# Changes to a minibinder against the CRM domain of maize CFM3

The target was the CRM domain of the chloroplastic/mitochondrial CRM-domain containing factor CFM3 from Zea mays.

Target sequence: ETITDEERFMFRKLGLRMKAFLLLGRRGVFDGTIENMHLHWKYRELVKILVKAKSFADVKRIALSLEAESGGILVSVDKVSKGYAIVVFRGKNYRRPSSLR

Starting binder sequence: SELEKQIRRDEAAVRIVRRQFGKNGFPGHADPIAEELKELARAYAAGASDGELNKIKAKLKKKLLKLYKKVKAESDDPELEELVLAFIDVVAN

Modelled complex:
């Protein structure tokens, strides 16, 4: 599943205005992170994750890992005042994975 | 072009509003908003004047404010309220 460039533009604009659902530290702790993303996706198609990181390259690596592990679609990675914001879309035909509660 | 991007953005907004609100308890508000967004995209495609576009955007904003009031009245969810306000800012302002 993919999103168009115009959908990405819209999702980025909407997602960046949302309150961050998760805050991740520099070490990229993922225990429970994927479960928490799917919990949020029960109610919202976009999740905003704040990451404290030294560089964009580190944040990009984290964002790609979140995309791969969650099954979502990475929307954007943006520098913000408190670090970096990652916005991930759950997908147009989202179903909660049966392996999660 | 910027005009083509604007048309495609309004068309994307139709899909977003139907999915986010039409399928989640607000179809009576989502459907009129989607129709206004389609009208806006058609107006852009037809080369409508700024005055004509602003009239359509005003109707769109009015319908989005009705959705905002409904969400505020029926949800205990400030984030959903903020999502509607963000939508107004992106598509109607």
């Amino acid at each position: 599943e993919t999103i168009t460039d115009e959908e990405r533009f819209m999702f980025r604009k909407l997602g960046l205005r949302m309150k961050a659902f998760l805050l991740l530290g520099r070490r990229g702790v993922f225990d429970g992170t994927i479960e928490n993303m799917h919990l949020h996706w029960k109610y919202r198609e976009l999740v905003k994750i704040l990451v404290k990181a030294k560089s964009f390259a580190d944040v990009k690596r984290i964002a790609l890992s979140l995309e791969a592990e969650s099954g979502g679609i990475l929307v954007s990675v943006d520098k913000v005042s408190k670090g970096y914001a990652i916005v991930v879309f759950r997908g147009k035909n989202y179903r909660r994975p049966s392996s999660l509660r | 072009s910027e005009l083509e991007k604007q048309i495609r953005r309004d068309e994307a907004a139709v899909r977003i509003v139907r999915r986010q609100f039409g399928k989640n308890g607000f179809p009576g508000h989502a459907d009129p908003i989607a129709e206004e967004l389609k009208e806006l995209a058609r107006a852009y495609a037809a080369g409508a004047s700024d005055g004509e576009l602003n009239k359509i955007k005003a109707k769109l904003k009015k319908k989005l404010l009705k959705l905002y009031k409904k969400v505020k009245a029926e949800s205990d969810d400030p984030e959903l309220e903020e999502l509607v306000l963000a939508f107004i800012d992106v598509v109607a302002n």

All structures and outcomes described here were predicted by a model, not measured experimentally.

## Round 1: D77N and E79M

D77N with E79M was flagged as probably indistinguishable from the starting design in predicted binding. Binder D77, in a loop, and E79, on helix 4, both gave up salt bridges to target R44. M79 instead lay against target K19 and R44, and binder E82 gained a hydrogen bond to the backbone of that lysine, which may have compensated. The starting design remained the current lead.

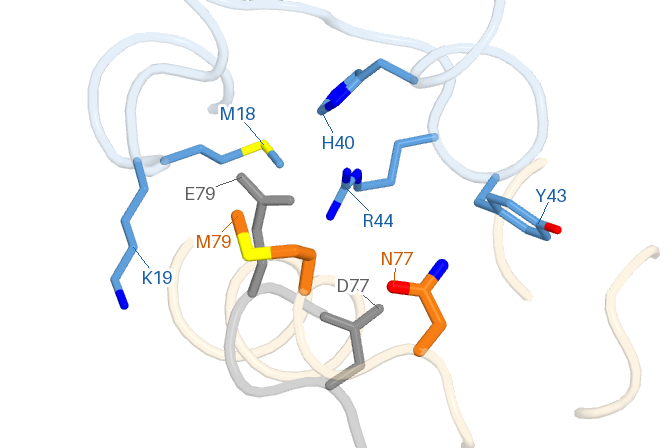
E79M and D77N near target M18, K19 and R44, with old side chains gray, new ones orange and target residues blue. Each close-up shows one of several predicted models, with close polar atoms joined by dashes; only those that persist from model to model count as bonds in the text.

## Round 2: Q20M, D77N and E82L

For Q20M, D77N and E82L, the predicted outcome was essentially unchanged affinity, and none was kept. On helix 1, Q20 had only grazed the target, whereas methionine nestled against target L14, E45 and L46. That extra packing may have been offset by N77 losing the salt bridge to target R44. L82, on helix 4, merely brushed target R17.

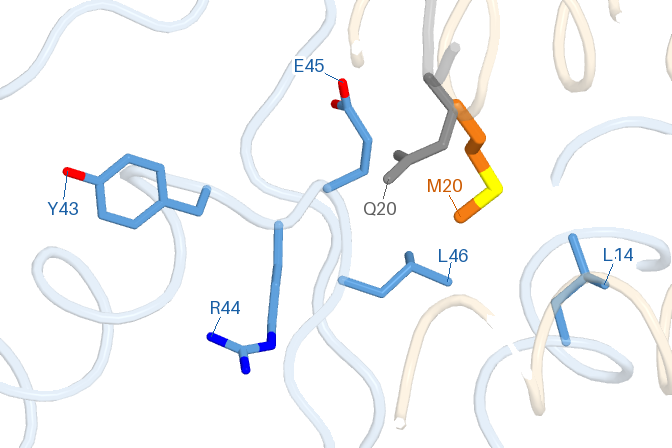
Q20M beside target L14, E45 and L46.

## Round 3: K5E, Q20M and A30G

With K5E, Q20M and A30G, computed binding came out far weaker than for the current lead, and the binder could not be placed reliably. E5, on helix 1, may have repelled nearby target E6, and glycine at position 30 may have loosened helix 2, but neither effect was isolated.

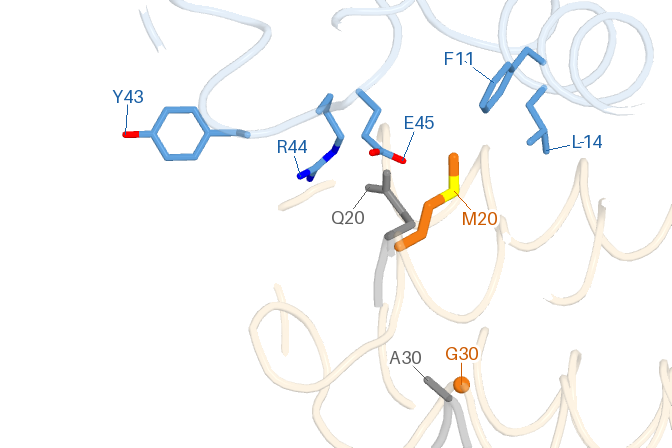
Q20M and A30G, with target F11, L14 and E45.

## Round 4: H29Y, L64Y and A73K

The H29Y, L64Y and A73K variant was predicted to bind much worse than the current lead, with no dependable binding mode. Binder H29 on helix 2, and L64 and A73 on helix 3, had made no lasting target contact, so any damage was presumably indirect, perhaps through the binder's fold.

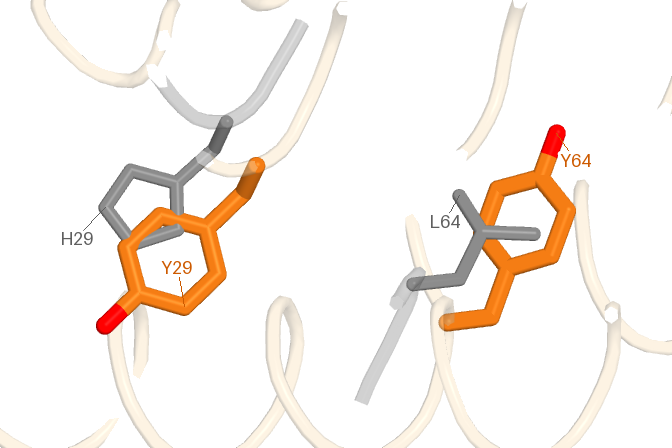
H29Y and L64Y, with no target residue near enough to draw.

## Round 5: R9V, I16L and Q20R

R9V, I16L and Q20R, all on helix 1, were flagged for much looser predicted binding than the current lead. Binder R9 had rested on target E6 and F9, and I16 on the hydrophobic patch of target M10, F11 and L14. Reshaping those side chains may have spoiled the fit, although the new complex was too uncertain to tell.

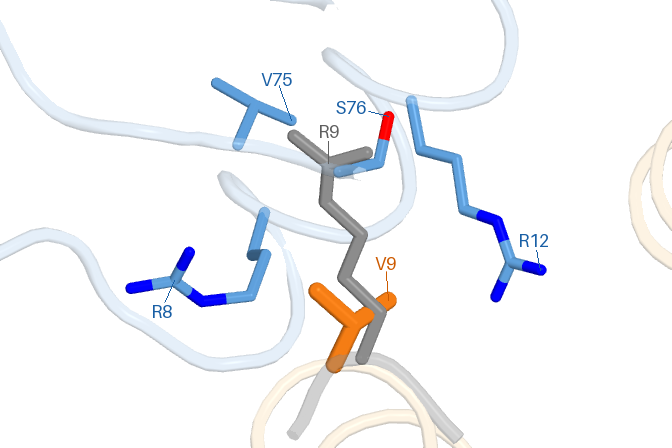
R9V, with the old binder superimposed on the new pose, near target R8, R12, V75 and S76.

## Round 6: N24D and Y44K

For N24D and Y44K, the prediction was a slight gain of affinity, and both entered the current lead. Neither loop position 24 nor helix 2 position 44 engaged the target, before or after. Binder Q20 did gain packing and a hydrogen bond with target E45, but the contacts did not reveal how the changes helped.

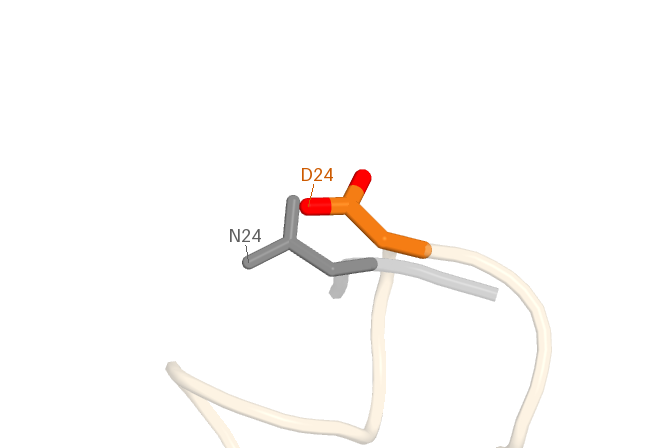
N24D, with no target residue within drawing distance.

## Round 7: K5E, E82L and A92V

With K5E, E82L and A92V, modelled binding came out weaker than for the current lead. Binder E82 had by now formed a salt bridge with target R17, which leucine could not maintain. Neither E5 nor V92, on helix 4, held a target contact. Binder I16 also slipped off target L14, and V90 off target K13, so lost packing may have contributed.

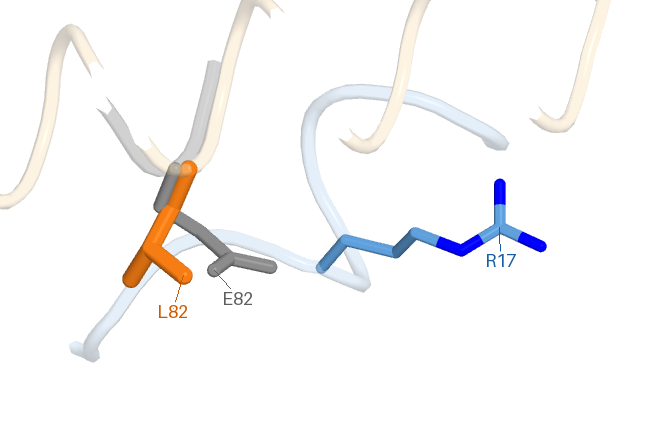
E82L beside target R17.

## Round 8: E11Q, Q20M and L67Q

The E11Q, Q20M and L67Q variant was expected to bind about as well as the current lead, and was not kept. Binder positions 11 (helix 1) and 67 (helix 3) stayed off the target. M20 lost glutamine's hydrogen bond to target E45 and this time found no stable partner. New packing of binder R19 against target E45 and F89 may have made up the difference.

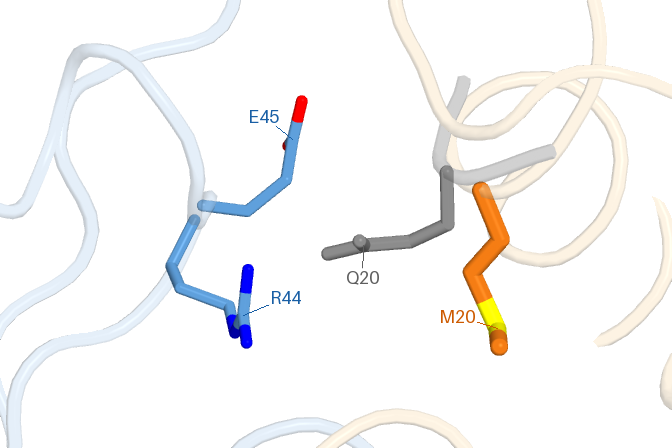
Q20M near target R44 and E45.

## Round 9: R15H, E82D and V90M

R15H, E82D and V90M were flagged for slightly tighter predicted binding, and all joined the current lead. On helix 4, V90 had covered target M10 and K13, and the longer methionine reached L14 as well. Meanwhile H15, on helix 1, lost the salt bridge to target E7, and D82 lost that to target R17. The added hydrophobic reach, or a new hydrogen bond from binder E79 to the target K19 backbone, may have outweighed those losses.

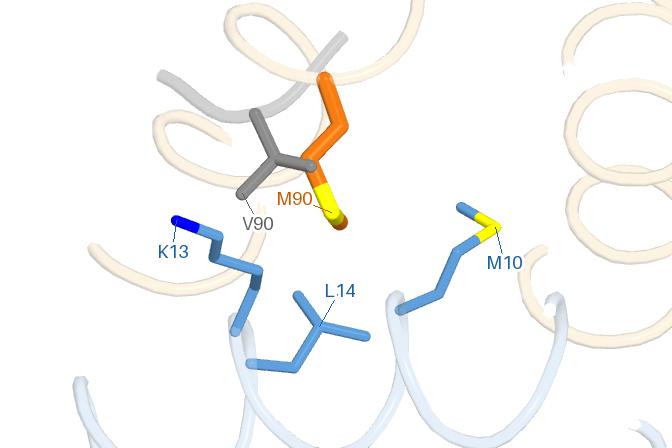
V90M against target M10, K13 and L14.

## Round 10: K5N, Q20K and E79D

For K5N, Q20K and E79D, the predicted outcome was a large loss of affinity relative to the current lead, with no trustworthy placement. Binder K5 and Q20 had been peripheral, but E79 had touched target M18, bonded to the K19 backbone and paired with R44. Aspartate may have been too short for that role, and binder K20 may have been unwelcome near target R44.

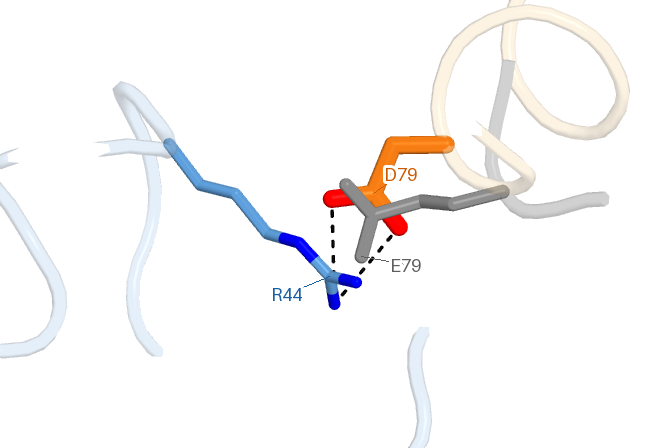
E79D near target R44, with the old binder overlaid on the new pose.

## Round 11: H15R, Q20M and D82L

With H15R, Q20M and D82L, computed binding came out stronger, and this variant became the current lead. Binder R15 recovered the salt bridge to target E7, M20 settled against target L14 and E45, and L82, like D82, only skimmed target R17. The restored charge pair was a plausible contributor, especially as Q20M had accompanied no earlier gain, but the changes were not tested separately.

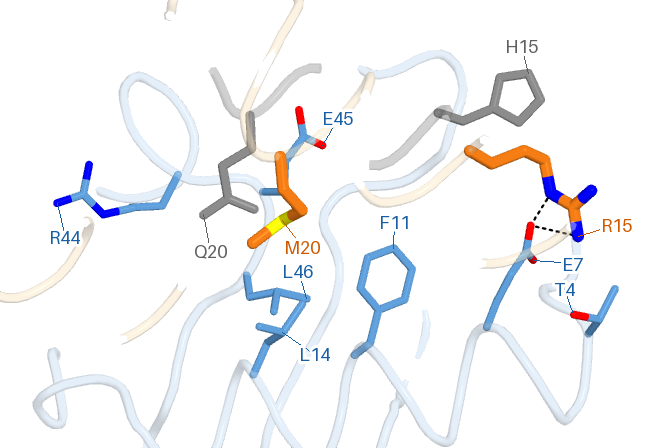
Q20M and H15R, with target E7, L14 and E45.

## Round 12: K66P, D77N and M90V

The K66P, D77N and M90V variant was predicted to bind worse than the current lead. V90 fell short of target L14, and N77 traded the salt bridge to target R44 for a hydrogen bond. Position 66 stayed clear of the target, though proline could have distorted helix 3. Any of these might have contributed.

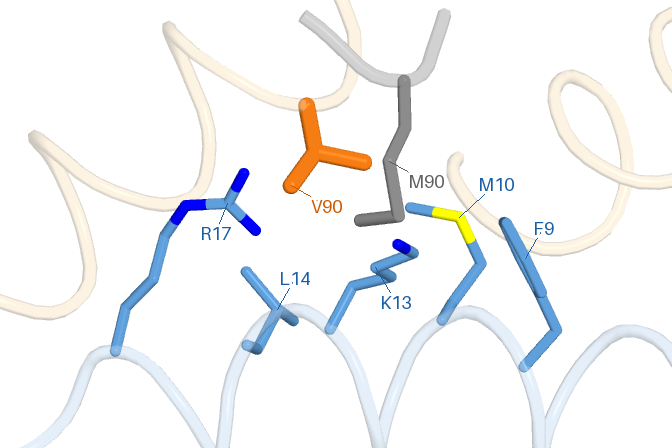
M90V near target M10, K13 and L14.

## Round 13: R8K, R9F and A12W

R8K, R9F and A12W, on helix 1, were flagged for far looser predicted binding than the current lead, and no convincing complex emerged. Binder R8 had paired with target E6, R9 had leaned on target M10, and A12 had sat against target E6 and E7. Tryptophan may simply have been too large for alanine's place.

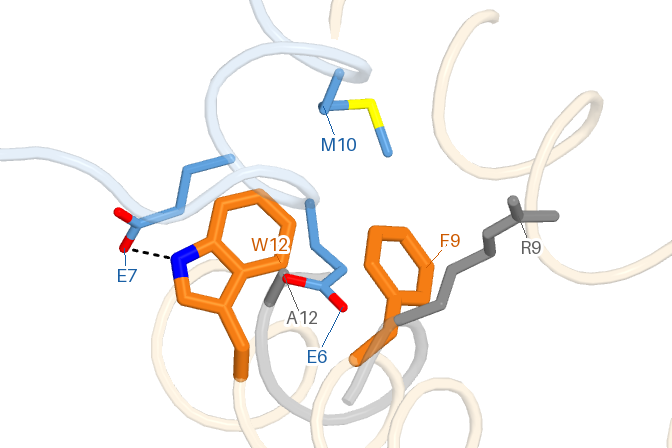
A12W and R9F, with target E6, E7 and M10.

## Round 14: R9F, A86F and D89W

For R9F, A86F and D89W, the prediction was a steep loss of affinity against the current lead. Binder F9 kept contact with target M10 and added target F9. On helix 4, however, F86 met target K13 where alanine had met R17, and W89 abandoned the salt bridge to R17. Losing hold of that arginine may have cost more than the aromatic packing returned.

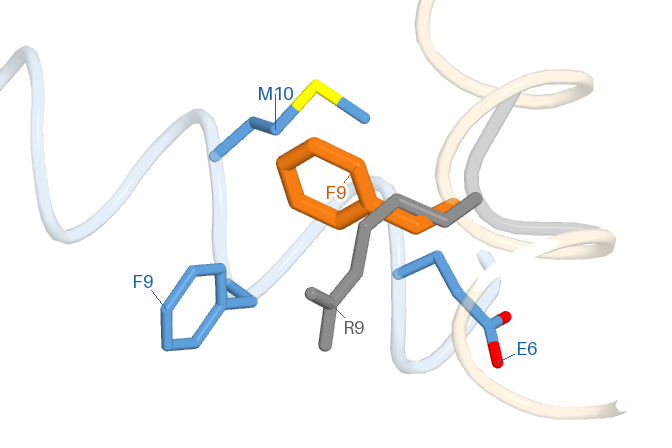
R9F beside target E6, F9 and M10.

## The resulting design and the target's preferences

The best design came from round 11 and carried Q20M, N24D, Y44K, E82L and V90M. It was predicted to bind far better than the start, with moderate confidence in its interface.

Final binder sequence: SELEKQIRRDEAAVRIVRRMFGKDGFPGHADPIAEELKELARAKAAGASDGELNKIKAKLKKKLLKLYKKVKAESDDPELELLVLAFIDMVAN

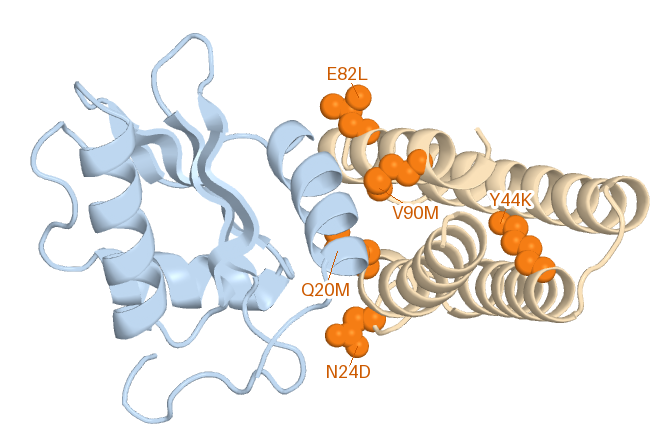
The whole final complex, with the target pale blue, the binder pale orange and side chains that differ from the start as orange spheres.

The predictions favored a hydrophobic center on helices 1 and 4, with binder I16, M20, L83 and M90 covering target M10, F11, L14 and M18. Around it they favored complementary charges: binder R8, R15 and R19 facing target E6, E7 and E45, binder D77 and E79 facing target R44, and binder D89 facing target R17.

They disfavored variants with bulky aromatics at binder positions 12, 86 and 89, replacements for R9, a positive charge at 20, a shorter acid at 79, or glycine or proline introduced into the supporting helices. Each of those cautions rested on changes made in combination.